Engineer: A phenylalanine near the target's N-terminus sits among several side chains of my binder. The target is a group-specific protein from Bacillaceae, possibly just one domain.

Target: MAEVYNFKDYQKKKKGRSFQDERTTVAIYKSVVHYVHMYIEPQYEEPFEHLTTNICVPELYKYNKGKFLETFASLLAYWNIEPHPESDIPRGEEFNYFPTIGHLCFYIEKRVKGL

Starting binder, a 94-residue minibinder: SRKAKREYKRKLKRVAYEYIKKKLKAMREGEDVEKVVDELIDKLEEVMEEFGALDEKLLNEAKKELKKIAKKGSVKEFVDYLMDLVDFMVEMFN

The predicted pose of the binder on its target:
């Protein structure tokens, strides 16, 4: 009985605990893990245990740039970041610019914070 | 059972991922995002029925809220709401 509550109460509880960190490094890392996990195979039951910042992105995507580009576009849309032309990331050089999950997190954080 | 709960979680997350992708595509192509929400709710309902966990009031409320969020165009709010909903459905599963 103590565990019976509705979804609105669940949402309020979550918002109260995450009130201060919506644009923090943690929120960005969570979003990166989420979108990377969405586009890779195989799917993990516990993606946070497997998708740490040192994980090699090209190997994770089996060098499939198309899947990585879909992940990247989804992250930009999630954070409401305008796609930049090739001046930020030259076409064909994506894996050179994002060798690890940590590099991807750093880029998203810079764009979110306006740096 | 623990096996059933894990399978329920897996199927719900699969639906959520599919429909987040469809919403992003619909936004990019100027398509009707409300239709994407209708289909999402139908698919969530199918999974809930399969596992004996159907909650029509929850799904009706979620449909209304997701349509409101989709009209605002906020990808973040849409994804956050949907993933919270899935987490809640899994938490309530017995």
């Amino acid at each position: 009985m103590a565990e019976v509550y509705n979804f609105k109460d669940y949402q309020k509880k979550k918002k109260g605990r995450s009130f201060q960190d919506e644009r923090t490094t943690v929120a960005i890392y969570k979003s990166v893990v989420h979108y990377v996990h969405m586009y890779i195979e195989p799917q993990y039951e516990e993606p946070f245990e497997h998708l740490t910042t040192n994980i090699c992105v090209p190997e994770l995507y089996k060098y499939n740039k198309g899947k990585f580009l879909e992940t990247f576009a989804s992250l930009l849309a999630y954070w409401n970041i305008e796609p930049h032309p090739e001046s930020d990331i030259p076409r064909g050089e994506e894996f050179n610019y994002f060798p690890t999950i940590g590099h991807l997190c750093f880029y998203i954080e810079k764009r979110v914070k306006g740096l | 059972s623990r096996k059933a709960k894990r399978e329920y979680k897996r199927k719900l997350k699969r639906v959520a991922y599919e429909y987040i992708k469809k919403k992003l595509k619909a936004m990019r192509e100027g398509e009707d995002v409300e239709k994407v929400v209708d289909e999402l709710i139908d698919k969530l309902e199918e999974v809930m029925e399969e596992f004996g966990a159907l909650d029509e009031k929850l799904l009706n409320e979620a449909k209304k809220e997701l349509k409101k969020i989709a009209k605002k165009g906020s990808v973040k709010e849409f994804v956050d709401y949907l993933m919270d909903l899935v987490d809640f459905m899994v938490e309530m599963f017995n």

Analyst: That is the target's Phe7, contacted by binder helices 3 and 4. Binder helix 1 lies along the target's His34, His37 and Met38, and the start of helix 4 meets its Tyr78. Every structure and outcome here comes from computation rather than experiment. Each round is compared with the reference, the best design so far.

Engineer: Is F88Y harmful or helpful to the complex?

Analyst: Neither; it is predicted to be roughly neutral. The binder's Phe88, on helix 4, rests against the target's Asn6, Phe7 and Tyr10. Tyrosine keeps those contacts, reaches the target's Tyr5 and hydrogen-bonds to the Phe7 backbone. The additions bring no clear advantage, so the starting design remains the reference.

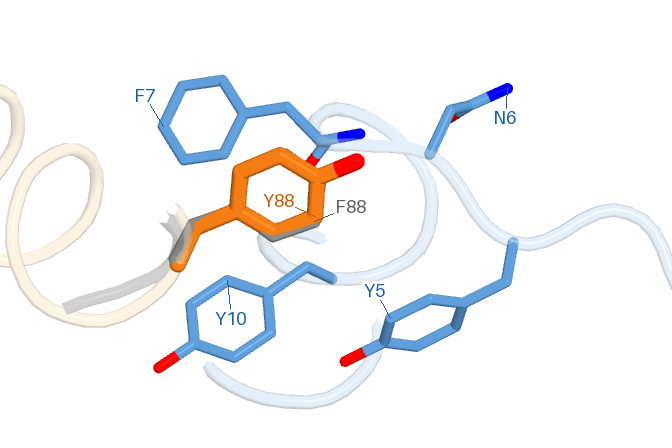
F88Y beside the target's Tyr5, Asn6, Phe7 and Tyr10, with the old side chain gray, the new one orange and target residues blue. Throughout, dashed lines are the polar contacts of just the one model drawn; only those that persist from model to model count as bonds in the text.

Engineer: Would ordering K21L/E61D give me a better binder?

Analyst: No, a far worse one by prediction. The binder's Lys21, on helix 1, lies against the target's Met38 and Tyr39 and hydrogen-bonds to the Met38 backbone. Its Glu61, on helix 3, forms a salt bridge with the target's Lys8. Leucine cannot make that hydrogen bond and aspartate has less reach, but the variant has no reliable placement, and neither mutation can be singled out.

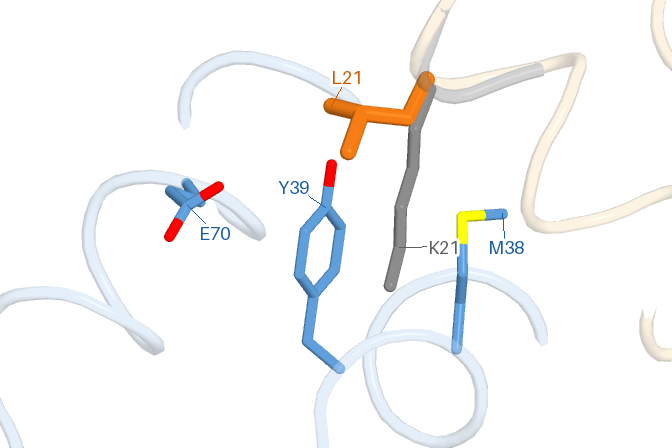
K21L, overlaid on the earlier design's pose, with the target's Met38, Tyr39 and Glu70.

Engineer: Any binding benefit from E61A?

Analyst: No predicted benefit, and no harm. Alanine gives up the salt bridge to the target's Lys8 and makes no lasting contact. The bridge appears dispensable, perhaps because water competes for both charges.

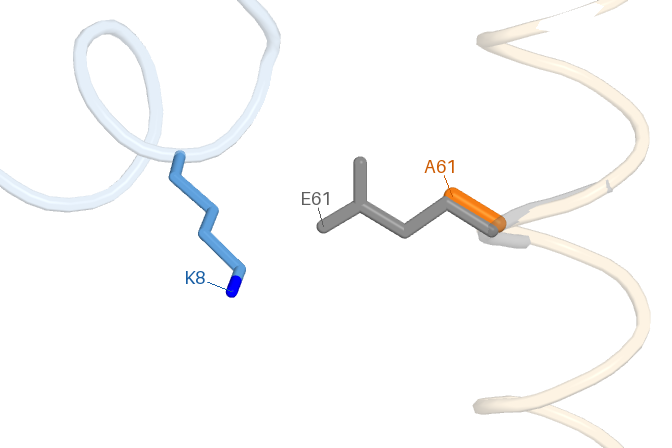
E61A with the target's Lys8.

Engineer: Characterise the binding outcome of A16S/F88D.

Analyst: Severely impaired binding is predicted, with no dependable pose. The binder's Ala16, on helix 1, has no steady contact with the target, whereas Asp88 puts a small charged group where a ring meets the target's Phe7 and Tyr10. That makes aspartate the likelier cause, though this pair cannot establish it.

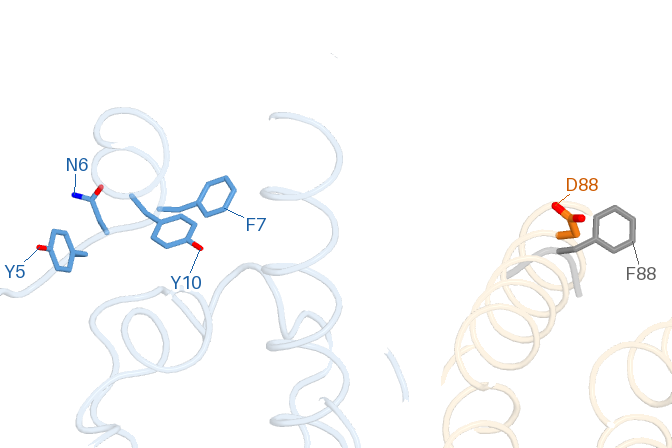
F88D with the target's Tyr5, Asn6, Phe7 and Tyr10.

Engineer: Does the binder bind better with E61M?

Analyst: No, about the same in the model. Methionine trades the salt bridge for packing against the target's Phe7 and Lys8. Binder position 61 thus accepts an acidic, a small or a hydrophobic side chain.

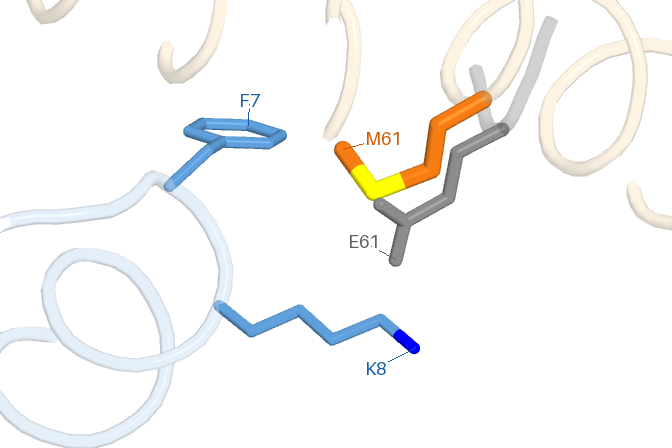
E61M with the target's Phe7 and Lys8.

Engineer: Explain briefly how D84S changes binding.

Analyst: It leaves predicted binding as is. The binder's Asp84, on helix 4, touches the target's Phe7 and pairs with its Lys14. Serine keeps only the Phe7 contact. The binder's Asp87 also pairs with Lys14, which may cushion the loss.

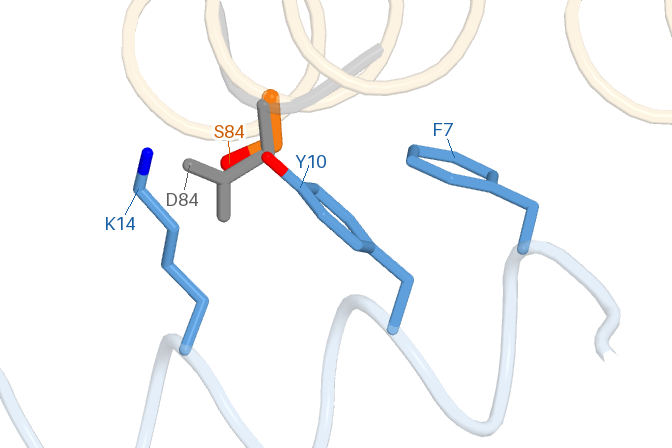
D84S with the target's Phe7, Tyr10 and Lys14.

Engineer: Does L58M hurt or help the complex?

Analyst: Neither, according to the prediction. At this helix 3 position, methionine leans on the target's Phe7 as leucine does, and the binder's Asp84 picks up some packing against the target's Lys14. One hydrophobic chain seems to stand in for the other.

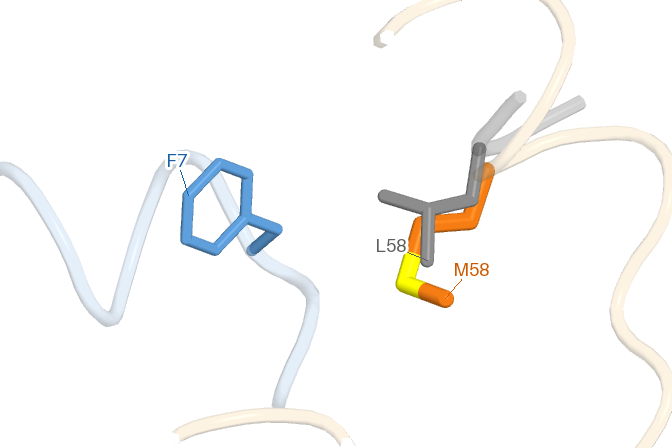
L58M with the target's Phe7.

Engineer: Would I get a better binder by ordering K21E/M92F?

Analyst: No, it is expected to be much worse, and it finds no convincing position on the target. Glutamate reverses the charge at binder position 21 and cannot donate lysine's hydrogen bond to the target's Met38 backbone. The binder's Met92, near the end of helix 4, has no steady target contact, but a rigid ring there could also be disruptive.

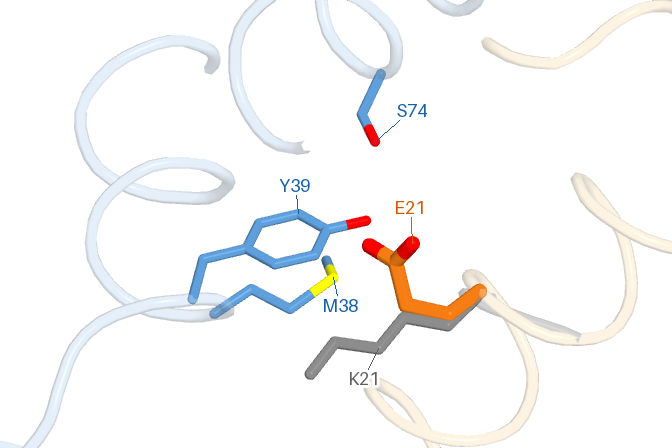
K21E, overlaid on the earlier design's pose, with the target's Met38, Tyr39 and Ser74.

Engineer: Is there any gain from L85E/E91R?

Analyst: None. The pair is a serious predicted liability. On binder helix 4, Leu85 contacts the target's Phe7, while Glu91 only grazes its Tyr10. Burying a carboxylate against Phe7 would plausibly be costly, but the variant's pose is uncertain and arginine may contribute.

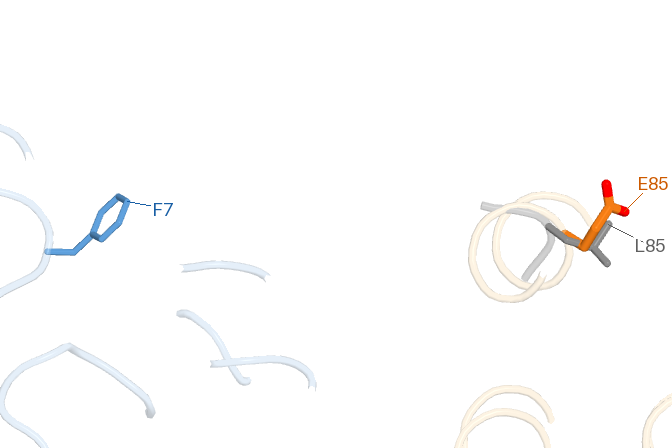
L85E with the target's Phe7.

Engineer: How would you characterise binding with K21M/F88S?

Analyst: Greatly impaired in the prediction, with no trustworthy pose. Methionine lacks the amine that bonds the binder's Lys21 to the target's Met38 backbone, and serine removes the ring beside the target's Phe7 and Tyr10. Lys21 has so far changed only alongside other mutations, so its own importance stays unresolved.

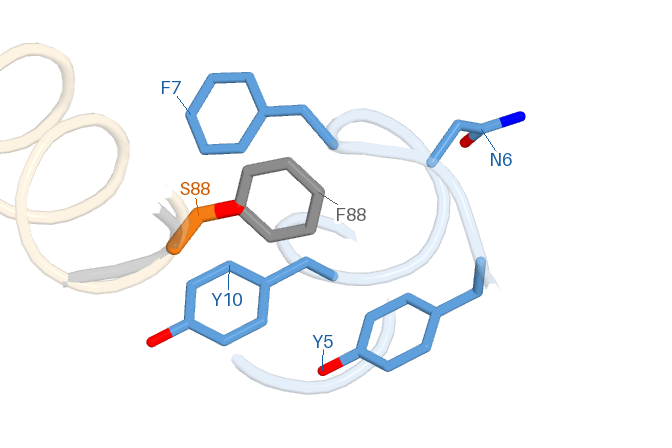
F88S, overlaid on the earlier design's pose, with the target's Tyr5, Asn6, Phe7 and Tyr10.

Engineer: Does the binder bind better with F88D alone?

Analyst: No, predicted binding is far worse, and the binder has no settled placement. This mutation is therefore enough to account for the A16S/F88D result. Since phenylalanine and tyrosine both work, the target's Phe7 and Tyr10 probably favor a broad ring over a small, strongly hydrated charge.

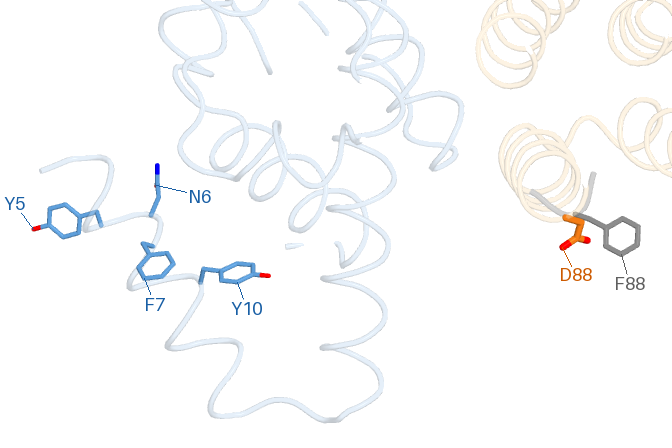
F88D with the target's Tyr5, Asn6, Phe7 and Tyr10.

Engineer: What does R6S/F88H do to binding?

Analyst: It erodes predicted binding. Serine cannot maintain the salt bridge from the binder's Arg6, on helix 1, to the target's Glu45. Histidine offers the target's Phe7 and Tyr10 a smaller, more polar ring than phenylalanine. The pose is unreliable, and either change could be responsible.

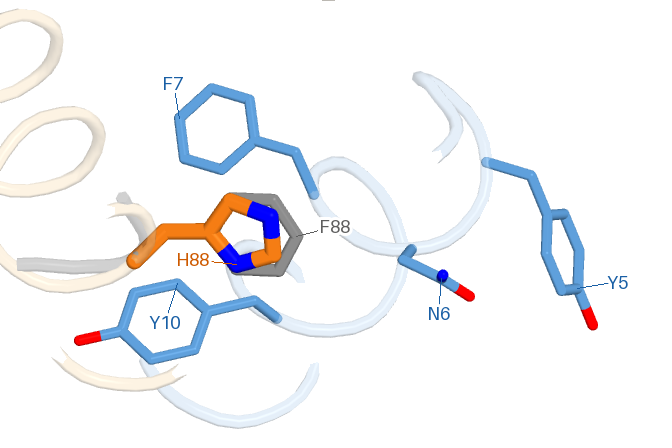
F88H with the target's Tyr5, Asn6, Phe7 and Tyr10.

Engineer: Is E61R/V75P harmful or helpful?

Analyst: Harmful, as modelled, with no clear binding pose. Arginine puts a positive charge near the target's Lys8, where binder Glu61 offers a negative one. Proline replaces the binder's Val75, which meets the target's Ala77 and Tyr78 from the start of helix 4. Repulsion or a constrained backbone might each explain it.

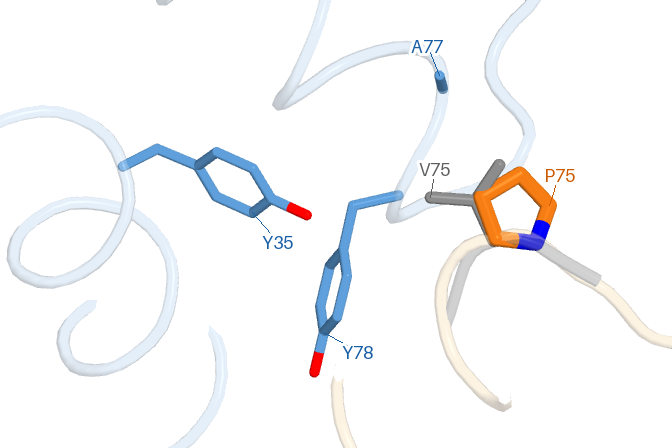
V75P with the target's Tyr35, Ala77 and Tyr78.

Engineer: Would ordering Y81M/M92L get me a better binder?

Analyst: No, a worse one is predicted. The binder's Tyr81, on helix 4, lies against the target's Phe7, while its Met92 makes no steady contact. Losing the ring at 81 is a reasonable suspect, but the variant cannot be placed with confidence and the mutations are not separated.

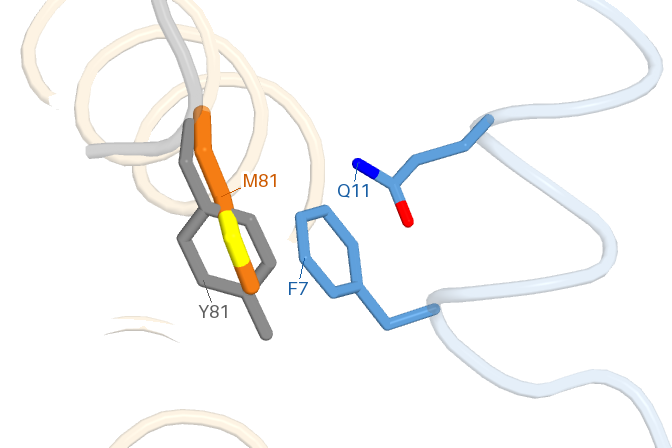
Y81M with the target's Phe7 and Gln11.

Engineer: Any binding benefit from V75Y?

Analyst: Yes, a large predicted benefit, and this becomes the reference. The binder's Tyr75 keeps valine's contacts with the target's Ala77 and Tyr78, and its hydroxyl hydrogen-bonds to the target's Tyr35. The longer side chain probably helps by reaching a polar partner while preserving the packing. Binder Asp84 also settles against the target's Lys14, but that happens in neutral rounds too.

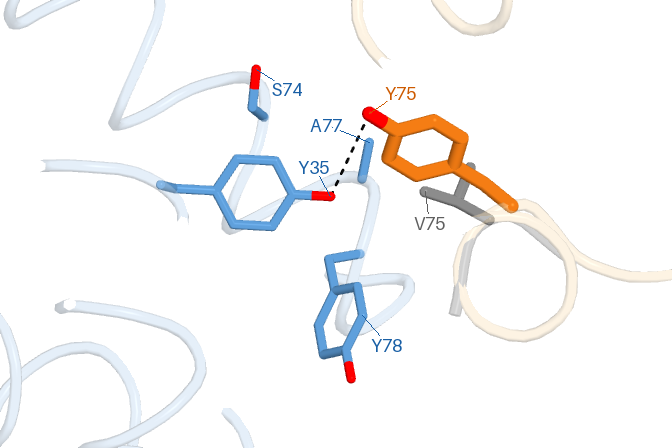
V75Y with the target's Tyr35, Ser74, Ala77 and Tyr78.

Engineer: Characterise the outcome of F88Y on this reference.

Analyst: Predicted binding is essentially unchanged. The binder's Phe88 now touches the target's Tyr5 as well as Asn6, Phe7 and Tyr10, and tyrosine meets the same residues. Its hydroxyl adds no hydrogen bond to the target here, and the reference keeps Phe88.

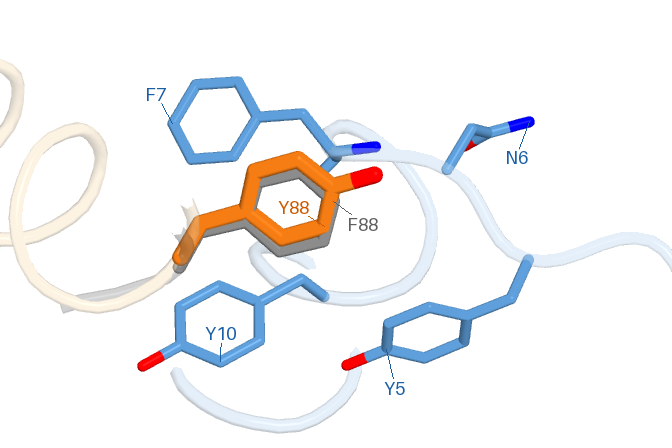
F88Y with the target's Tyr5, Asn6, Phe7 and Tyr10.

Engineer: Does the binder bind better with K76Q/D80P?

Analyst: No, much worse by prediction, with no credible pose. On binder helix 4, Lys76 lies along the target's Tyr78 and Trp79, and Asp80 touches and hydrogen-bonds to Tyr78. Proline cannot make that side-chain bond and may kink the helix, though the shorter glutamine could share the blame.

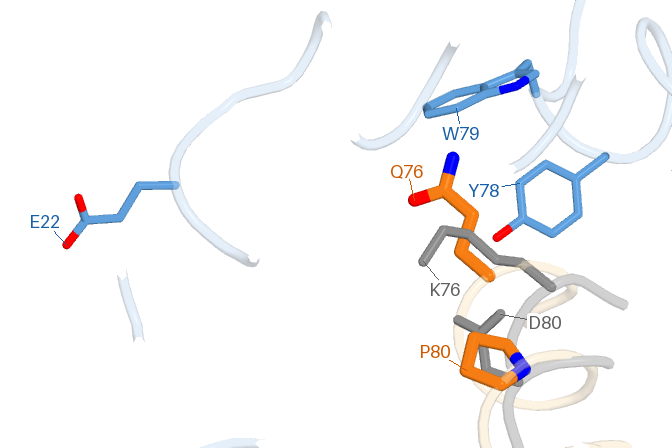
K76Q/D80P with the target's Glu22, Tyr78 and Trp79.

Engineer: Explain briefly how A16S/F88Y changes binding.

Analyst: It boosts predicted binding, and both mutations join V75Y in the reference. Binder Tyr88 keeps phenylalanine's contacts, and Ser16, like alanine, has no steady hold on the target. Elsewhere, the binder's Ile20 gains contact with the target's Tyr35, while its Lys21 loses the hydrogen bond to the Met38 backbone. F88Y alone is neutral, so serine seems to matter, by itself or with tyrosine. A subtle shift of helix 1 is possible, but the contacts do not settle it.

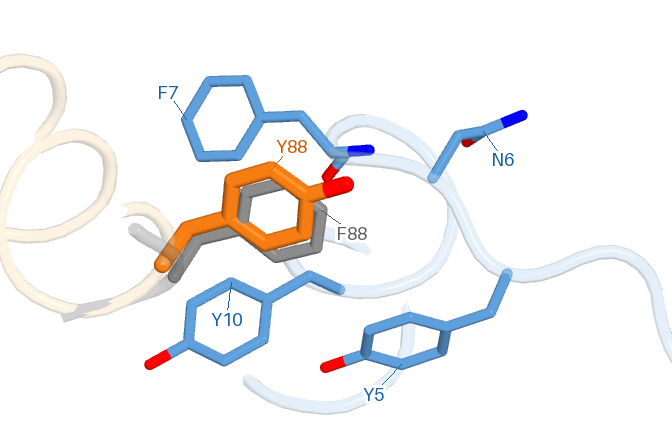
F88Y with the target's Tyr5, Asn6, Phe7 and Tyr10.

Engineer: Is L24N harmful or helpful to the complex?

Analyst: Very harmful, in the prediction. The binder's Leu24, on helix 1, fits against the target's Ser74 and Ala77, whereas asparagine only brushes Ser74. Binder Ile20 also loses the target's Tyr35, and the return of Lys21's backbone hydrogen bond does not compensate. This spot appears to need hydrophobic bulk that a polar amide cannot supply.

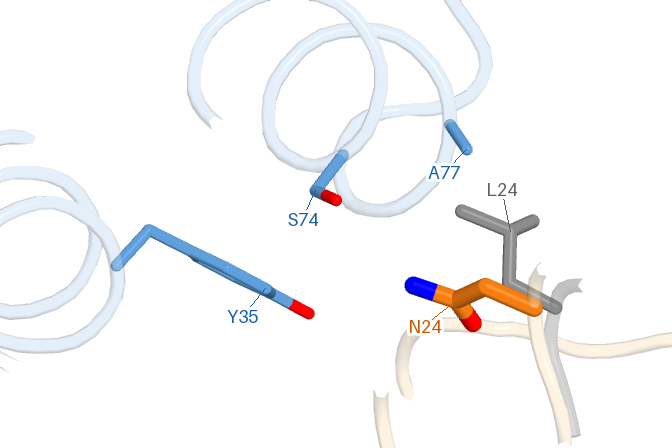
L24N with the target's Tyr35, Ser74 and Ala77.

Engineer: Which design comes out best overall?

Analyst: The one carrying A16S/V75Y/F88Y. Its predicted binding is far better than the starting design's, and its interface is modelled with confidence.

Final binder: SRKAKREYKRKLKRVSYEYIKKKLKAMREGEDVEKVVDELIDKLEEVMEEFGALDEKLLNEAKKELKKIAKKGSYKEFVDYLMDLVDYMVEMFN

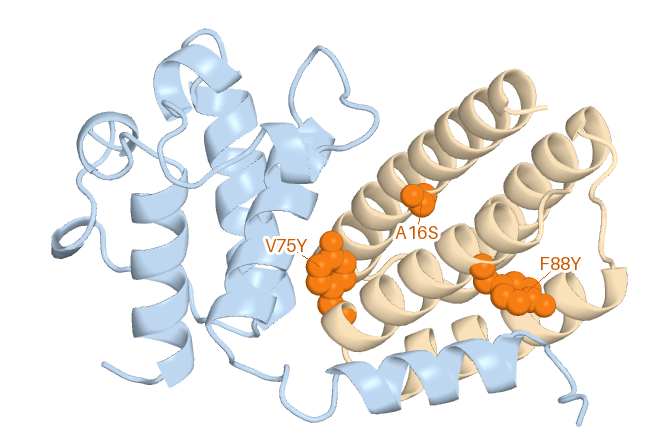
The final complex, with the target pale blue, the binder pale orange and side chains that differ from the start as orange spheres.

Engineer: So what does this target want from a binder?

Analyst: The predictions favor covering two largely hydrophobic patches. Around the target's Phe7 and Tyr10, they favor phenylalanine or tyrosine at binder position 88, with leucine or methionine at 58. Binder Tyr81 and Leu85 complete that patch, although each changes only in a paired mutation.

Around the target's Tyr35, Ala77 and Tyr78, they favor binder Tyr75, which both packs and hydrogen-bonds, and hydrophobic Leu24. The best model also sets binder Tyr17, Ile20 and Lys21 against the target's Met38, and Lys76 and Asp80 against its Tyr78, though none is tested singly. Binder Ser16 is favored in combination with Tyr88.

The salt bridges from binder positions 61 and 84 each look optional. The clearest things to avoid, by prediction, are aspartate at 88 and asparagine at 24. Evidence from paired mutations also argues for caution with a charge at 85, proline in helix 4 and replacing Lys21.